# Fitting a minibinder to a four-helix bundle

A tryptophan stands out on the surface of the target, a four-helix bundle protein from Verrucomicrobiales. One helical turn away lies a glycine, and arginines flank the pair. A 68-residue minibinder was mutated against this site, each trial starting from the best design so far, called the parent. All structures and changes in binding were computed from modelled interfaces rather than measured.

Target sequence: MDPEPTKTFEDLEAWKSGREFRIFVFRNILPILTKAREYDLGDQLKRSSRSVTHNIAEGHGRFHFLDNYRFCSQARGSLNEVLDQIITCHDDSLISNDLYESGRDHFNKTLRILNGYMSWLKRSAQQQAPKKPLN

Starting binder: HRRRNKTPGEAAAAAREFRRLFRAIRDSDLSVEEQLRRVTALLHNTDVDLDDPAYFEAYDFYIELLRQ

Predicted structure:
Amino acid sequence: MDPEPTKTFEDLEAWKSGREFRIFVFRNILPILTKAREYDLGDQLKRSSRSVTHNIAEGHGRFHFLDNYRFCSQARGSLNEVLDQIITCHDDSLISNDLYESGRDHFNKTLRILNGYMSWLKRSAQQQAPKKPLN
Amino acid sequence: HRRRNKTPGEAAAAAREFRRLFRAIRDSDLSVEEQLRRVTALLHNTDVDLDDPAYFEAYDFYIELLRQ
């Protein structure tokens, strides 16, 4: 095996954490929604959780840091949608308190990691662009 | 209970501690793989301001390790 790490979006902690959250949703929440005949909510949650990792991966393929940052901003929006839909599941008594808290833990972890990555991207973009002296 | 706001002195102390921990990782004899694990954990579990220069320095090192 080549000892060097792969140099793809798969190495990003933000993508890994988003992927873990998506897997959590697919394994633990979506089956409950299907059994409860909550097909519309289930489809929304599926799309939102897929969009998180999709946007991080697409941003990683962009040459410019600011383009990457903008895709990560969209991923953060999708991450908030996942949380809202999990809250909806909990408010509607479709998922247990324990499952809801696990979902919030996944959200908080992914949000923290994504914000850290976005902060690095924003500062990196500022270092590339010509600028006037700051005040 | 959670902390919300740091005083300027507390923020400076958090940044100094973060920088100390980061430099211990960077300057270690650890393998690249172990440095990556430790810096990932540091970035992940800190209460330092994400806009702090110390955070950017550590994140930049993390990205540099990923490129190896």
């Amino acid at each position: 095996m080549d000892p060097e790490p792969t140099k793809t979006f798969e190495d990003l902690e933000a993508w890994k954490s988003g992927r873990e959250f998506r897997i959590f949703v697919f394994r633990n929440i979506l089956p409950i929604l299907t059994k409860a005949r909550e097909y519309d909510l289930g489809d929304q949650l599926k799309r939102s959780s897929r969009s998180v990792t999709h946007n991080i991966a697409e941003g990683h393929g962009r040459f410019h840091f600011l383009d990457n940052y903008r895709f990560c901003s969209q991923a953060r929006g999708s991450l908030n949608e996942v949380l809202d839909q999990i809250i909806t599941c909990h408010d509607d008594s479709l998922i247990s308190n324990d499952l809801y808290e696990s979902g919030r833990d996944h959200f908080n972890k992914t949000l923290r990691i994504l914000n850290g990555y976005m902060s690095w991207l924003k500062r990196s973009a500022q270092q590339q662009a010509p600028k006037k002296p700051l005040n | 209970h959670r902390r919300r706001n740091k005083t300027p002195g507390e923020a400076a102390a958090a940044a100094r501690e973060f920088r100390r921990l980061f430099r211990a990782i960077r300057d270690s004899d650890l393998s690249v793989e172990e440095q990556l694990r430790r810096v990932t954990a540091l970035l992940h579990n800190t209460d330092v301001d994400l806009d702090d220069p110390a955070y950017f320095e550590a994140y930049d090192f993390y990205i540099e390790l990923l490129r190896q």

The binder's second helix met target E13 and I113, and the following loop crossed target N115, G116 and S119. Its third helix ran over target G116, W120 and R123 and reached as far as D11.

## The third helix and the loop before it

Trial 1 changed F to H at position 56 and Y to W at position 62. F56 had rested against target W120, R123 and Q127, while Y62 had hydrogen-bonded to the backbone of target E13. Predicted binding was much weaker. The binder could not be placed reliably, leaving the cause unresolved.

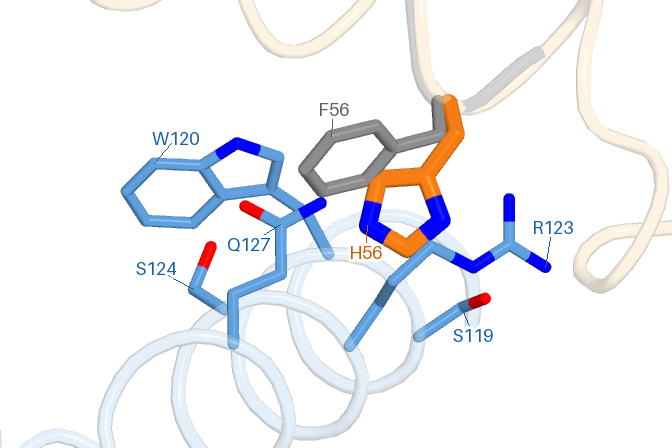
F to H at position 56, overlaid on the parent's pose, with the old side chain gray, the new one orange and target residues, including W120 and R123, blue. Each close-up shows one of several predicted models, with close polar atoms joined by dashes; the description keeps to bonds found in a majority of the models.

Trial 2 changed H to W at position 44, F to Y at position 56 and Y to W at position 59. On the target, H44 had touched I113, F56 the W120 region, and Y59 the patch of G116, Y117 and W120. Computed binding went down. All three positions kept their partners, W44 also reached target E13 and R112, and Y56 hydrogen-bonded to target S124 and Q127. However, binder D51 lost its bond to target S119, so the added bulk may have disturbed the fit.

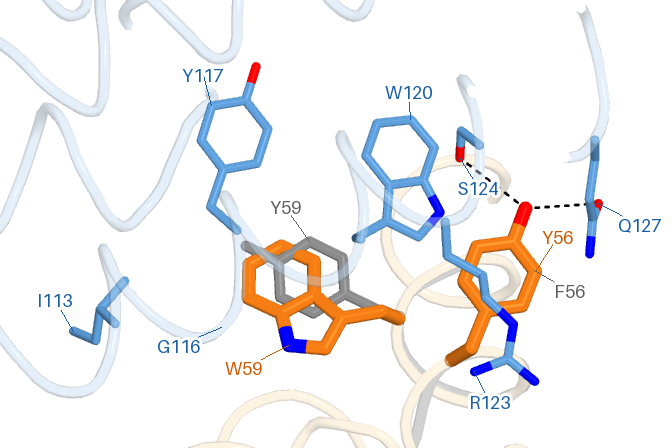
F to Y at position 56 and Y to W at position 59, near target G116, W120 and Q127.

Trial 3 combined D to E at position 52, P to S at position 53 and I to V at position 63. D52 and P53 had only grazed target R123, whereas I63 had leaned on target W120. The variant was predicted to bind far worse. No dependable pose emerged; valine may have covered the tryptophan poorly, or losing proline may have loosened the start of the helix.

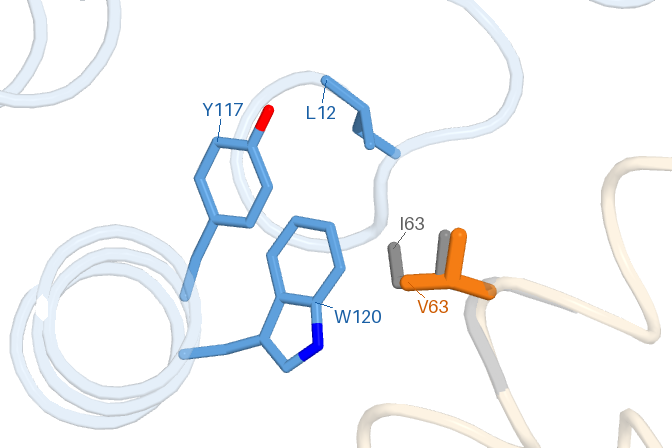
I to V at position 63, overlaid on the parent's pose beside target L12, Y117 and W120.

Trial 4 changed D to E at position 47, L to V at position 50 and F to V at position 56. D47 had lacked a steady partner, L50 had contacted target N115, G116 and S119, and F56 had covered target W120, R123 and Q127. The set was predicted to be severely damaging. V50 kept only N115, V56 kept only R123, and binder Y55 left target G116. New polar contacts, including a salt bridge from binder D60 to target R123, apparently could not repay the lost packing.

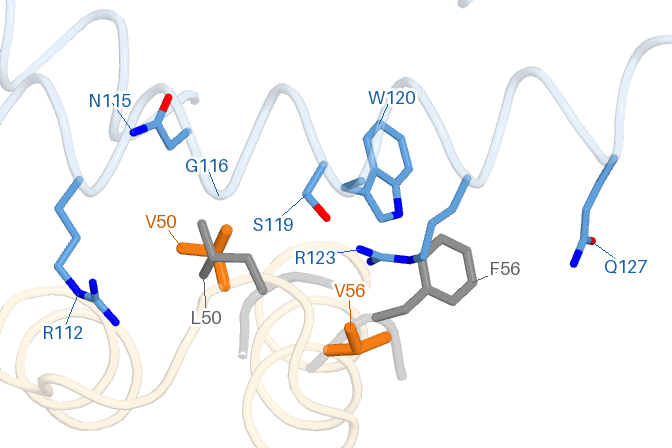
L to V at position 50 and F to V at position 56, with target N115, W120 and R123.

Trial 5 paired L to M at position 50 with Y to R at position 62. L50 had sat on target N115 and G116, and Y62 on target E13. Computed binding fell sharply. The complex had no reliable arrangement, perhaps because two flexible side chains replaced more firmly shaped ones.

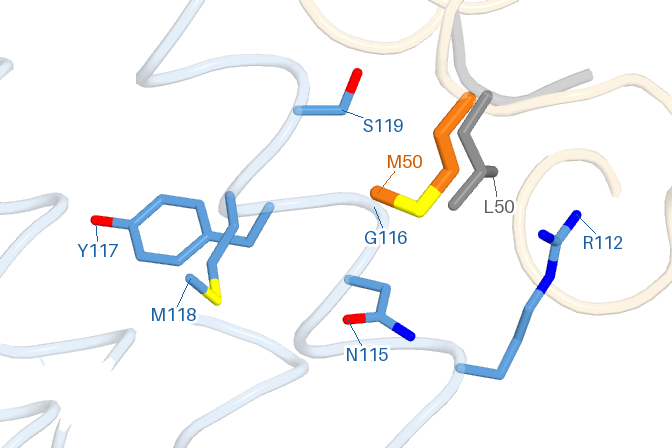
L to M at position 50, overlaid on the parent's pose near target N115, G116 and S119.

Trial 6 changed F to R at position 56, which faced target W120 and R123, and L to F at position 66, which touched target D11. This was expected to be a much weaker binder. Its placement was uncertain, but repulsion from R123 and crowding near D11 were both plausible.

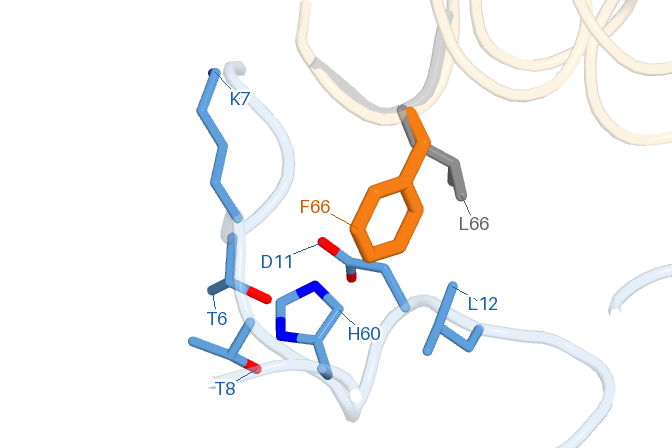
L to F at position 66, overlaid on the parent's pose near target T6, D11 and L12.

Trial 7 brought D to E at position 47, which had no lasting contact, and L to F at position 50, over target N115 and G116. Predicted binding was far weaker, with no trustworthy pose. A ring may have been too bulky where the loop approached the target helix.

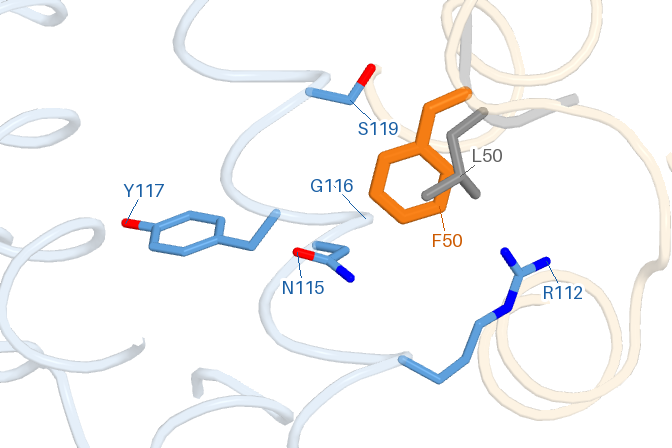
L to F at position 50, overlaid on the parent's pose beside target N115, G116 and S119.

Trial 8 changed T to P at position 46, F to D at position 56 and L to Y at position 66. T46 had made no steady contact, F56 had lain against target W120, and L66 against target D11. The variant was predicted to bind much worse, and its position was unclear. Proline could have bent the loop, aspartate could have suited the tryptophan poorly, or tyrosine could have been too large.

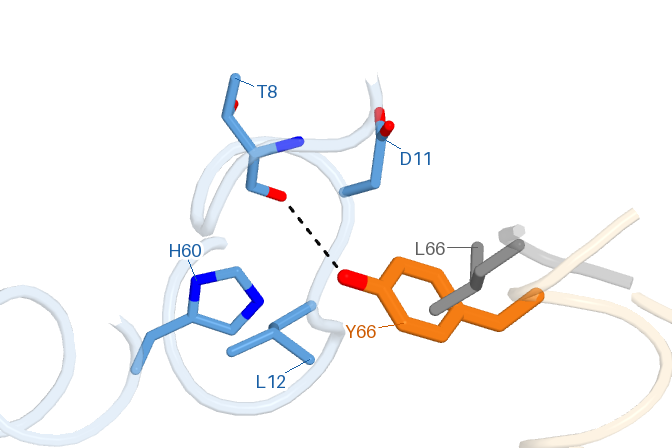
L to Y at position 66, with target T8, D11 and L12.

## The glycine patch and its borders

Trial 9 changed L to A at position 30, a loop residue with no regular target partner, and Y to F at position 59, on target G116, Y117 and W120. Predicted binding was stronger, and this variant became the parent. F59 kept all three partners. Binder D60 gained a salt bridge to target R123, binder F56 traded target Q127 for S119, and binder D51 lost its hydrogen bonds. Glycine leaves room for a ring to lie close to a helix, and that spot may have suited a ring without a hydroxyl, although A30 could also have contributed.

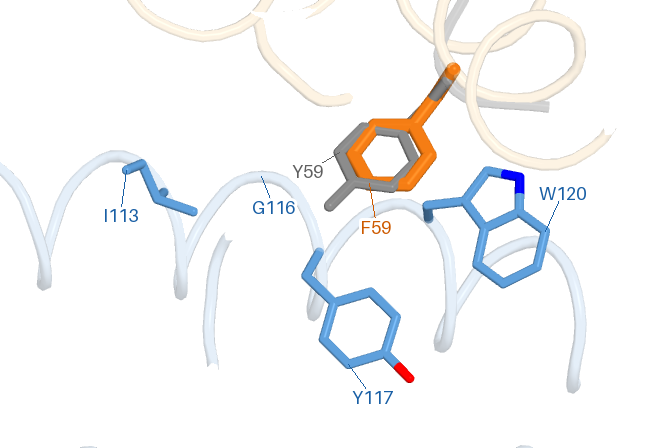
Y to F at position 59, with target I113, G116, Y117 and W120.

Trial 10 combined Y to A at position 55, F to L at position 56 and L to F at position 66. The old residues had touched target G116, the W120 region and D11, respectively. Computed binding went down steeply, and no convincing complex formed. Removing neighbouring rings may have left the target helix poorly covered.

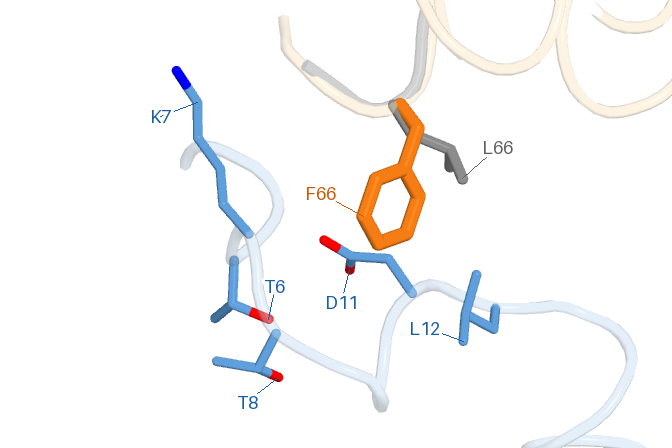
L to F at position 66, overlaid on the parent's pose beside target T6, T8 and D11.

## The second helix, the loop and the flanking arginines

Trial 11 changed H to L at position 44, N to Q at position 45 and F to H at position 56. H44 had contacted target E13 and I113, N45 nothing consistently, and F56 target S119, W120 and R123. The combination was predicted to be advantageous, and all three mutations were carried forward. L44 added target K109, H56 kept only R123, and the backbones of binder T46 and V48 hydrogen-bonded to target R112. Better seating of the loop may have outweighed the lost packing. H56 had also appeared in trial 1, so that loss probably depended on W62 or the different parent.

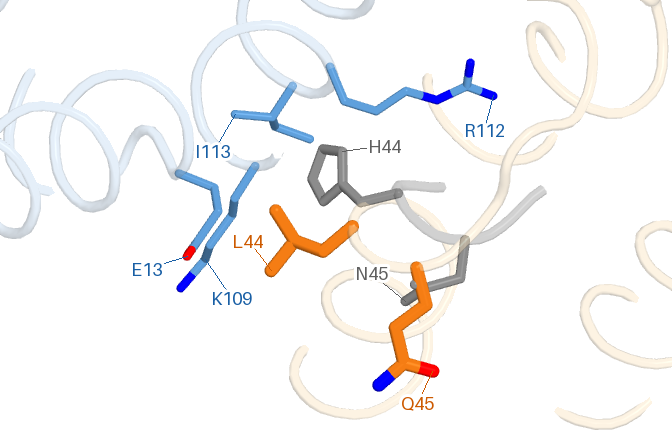
H to L at position 44 and N to Q at position 45, near target E13, K109, R112 and I113.

Trial 12 paired L to M at position 43 with R to K at position 67. L43 had brushed target R112 and I113, while R67 had lain against target P5 and W120 and bonded to the P5 backbone. The variant was expected to be a far weaker binder. It had no settled pose, possibly because lysine lacks arginine's flat group, which can both stack and donate hydrogen bonds.

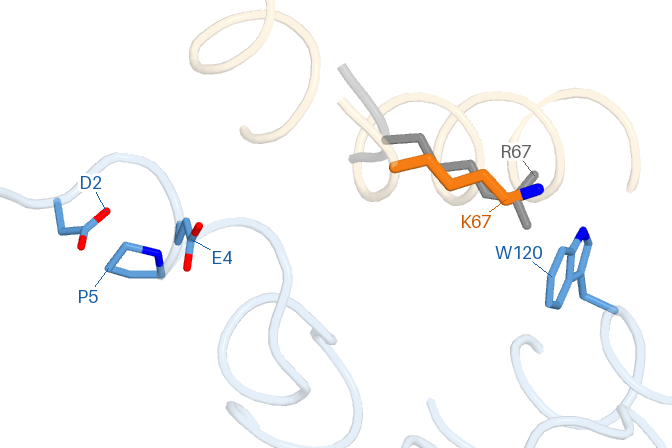
R to K at position 67, with target E4, P5 and W120.

Trial 13 changed T to N at position 46, whose backbone bonded to target R112, and Y to E at position 55, which covered target G116. Predicted binding was much weaker. No reliable contacts could be read, but placing a charge where a ring had lain was probably costly.

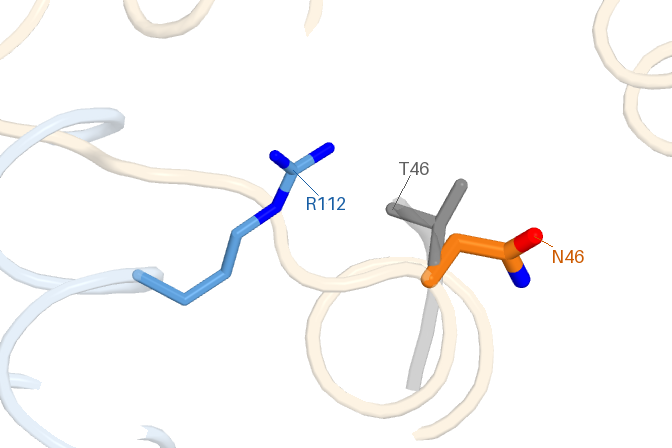
T to N at position 46, overlaid on the parent's pose beside target R112.

Trial 14 introduced L to T at position 44, D to N at position 47 and I to H at position 63. On the target, L44 had met E13, K109 and I113, D47 had skimmed R112, and I63 had touched P5 and W120. The mutations were predicted to be highly damaging. The pose became uncertain, perhaps because two hydrophobic contacts turned polar together.

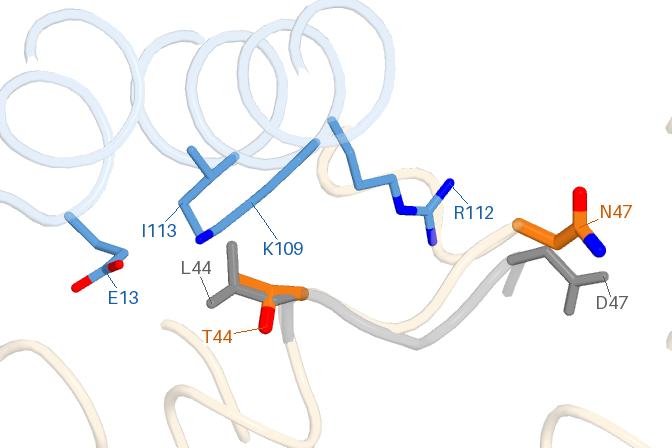
L to T at position 44 and D to N at position 47, overlaid on the parent's pose near target K109, R112 and I113.

Trial 15 changed A to V at position 15, a first-helix residue without steady target contact, and H to E at position 56, against target R123. Computed binding went down. E56 nevertheless kept that packing and added a salt bridge to R123, so the contacts did not explain the result.

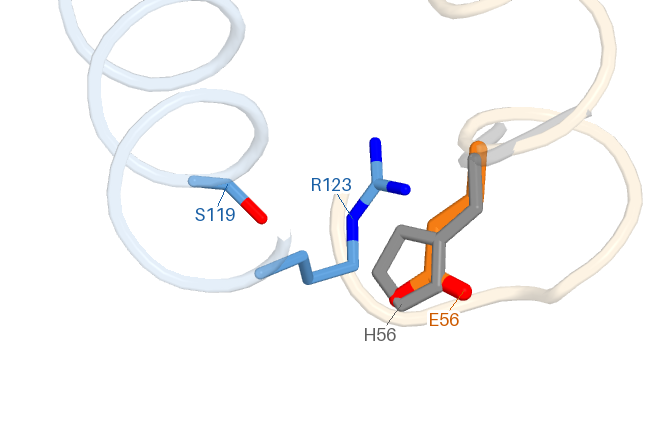
H to E at position 56, with target S119 and R123.

Trial 16 combined V to K at position 48, H to Y at position 56 and F to L at position 59. The V48 backbone had bonded to target R112, H56 had touched target R123, and F59 had spanned target I113, G116, Y117 and W120. The variant was predicted to bind far worse and could not be positioned with confidence. Leucine may have covered the patch inadequately, or lysine may have repelled R112.

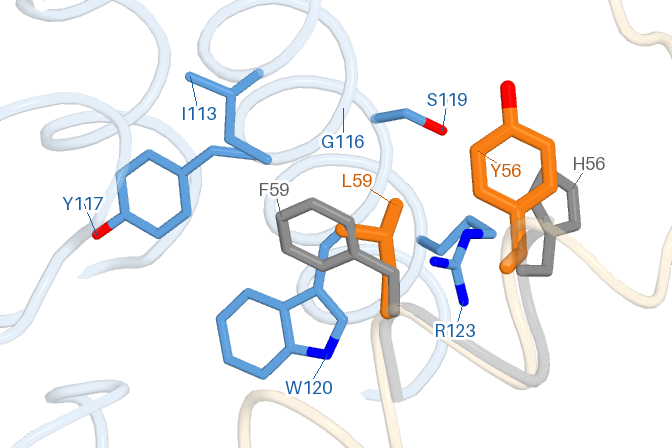
F to L at position 59 and H to Y at position 56, overlaid on the parent's pose near target G116, W120 and R123.

Trial 17 changed T to V at position 40, on target E13, and L to V at position 50, which by then lay against target R112 and N115. Computed binding went up, and both mutations entered the parent. V40 still touched E13, while V50 met target N115, G116 and S119 and regained the backbone bond to S119. Binder D51 also bonded to S119, and the backbones of binder L43 and Q45 replaced that of T46 at target R112. The shorter side chain may have let the loop settle closer. Valine had packed less fully in trial 4, suggesting that its fit depended on its surroundings.

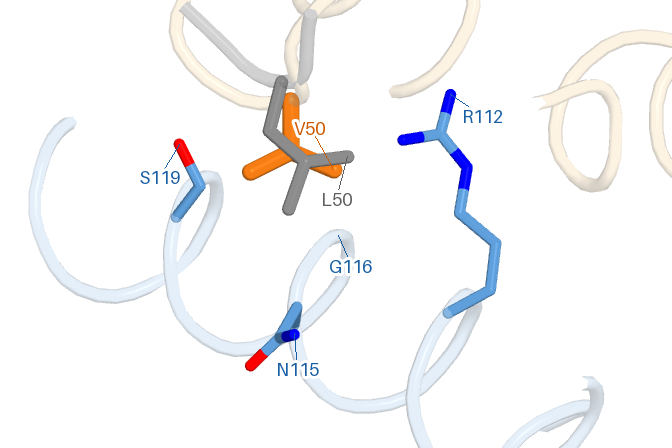
L to V at position 50, with target R112, N115, G116 and S119.

Trial 18 changed T to I at position 46, which only grazed target R112, and V to A at position 50, on target N115, G116 and S119. Predicted binding was weaker. I46 remained marginal, A50 kept only N115, and the backbone bonds from binder L43, Q45 and V48 to R112 gave way to one from L44. Alanine was probably too small to hold the loop in place.

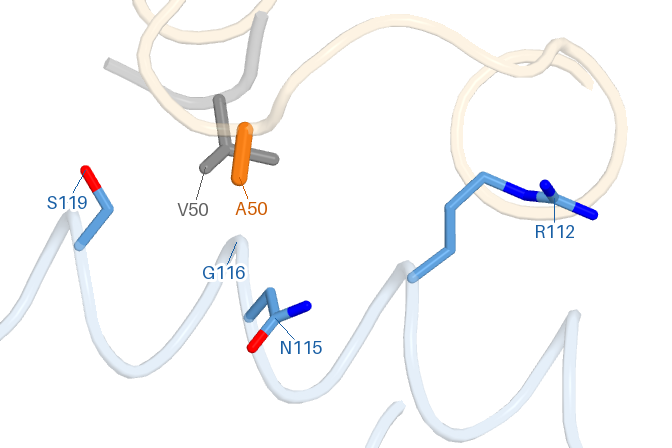
V to A at position 50, with target R112, N115, G116 and S119.

## The whole interface

The best design came from trial 17 and was predicted to bind far better than the start. It carried A30 and F59 from trial 9, L44, Q45 and H56 from trial 11, and V40 and V50 from trial 17.

Final binder: HRRRNKTPGEAAAAAREFRRLFRAIRDSDASVEEQLRRVVALLLQTDVDVDDPAYHEAFDFYIELLRQ

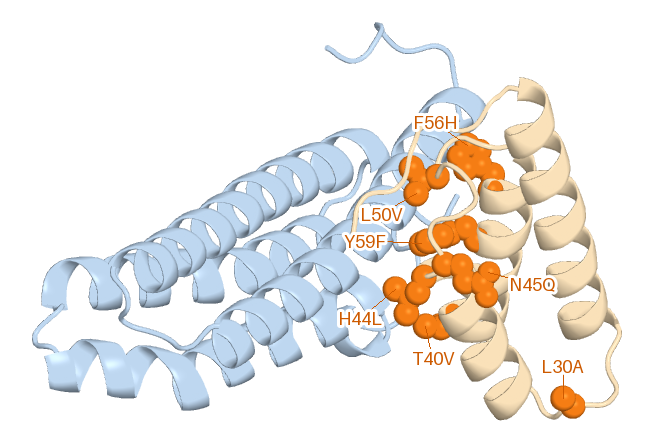
The final complex, with the target pale blue, the binder pale orange and side chains that differ from the start as orange spheres.

Because mutations always came in groups, preferences at single positions remained inferences. The predictions favored an aromatic ring, preferably phenylalanine, at binder position 59 over target G116, Y117 and W120, supported by binder Y55 and I63. They favored valine at position 50, backbone hydrogen bonds from the loop region to target R112 and S119, and aliphatic side chains at positions 40 and 44. Histidine served at position 56, where it finally hydrogen-bonded to target S119 and R123. Binder Y62, L66 and R67 held the target's N-terminal stretch.

The predictions disfavored sets containing alanine, methionine or phenylalanine at position 50, charged or aliphatic residues at position 56, or rings at position 66. Every set that replaced binder Y55, Y62, I63 or R67 was predicted to bind much worse, making these the side chains to preserve.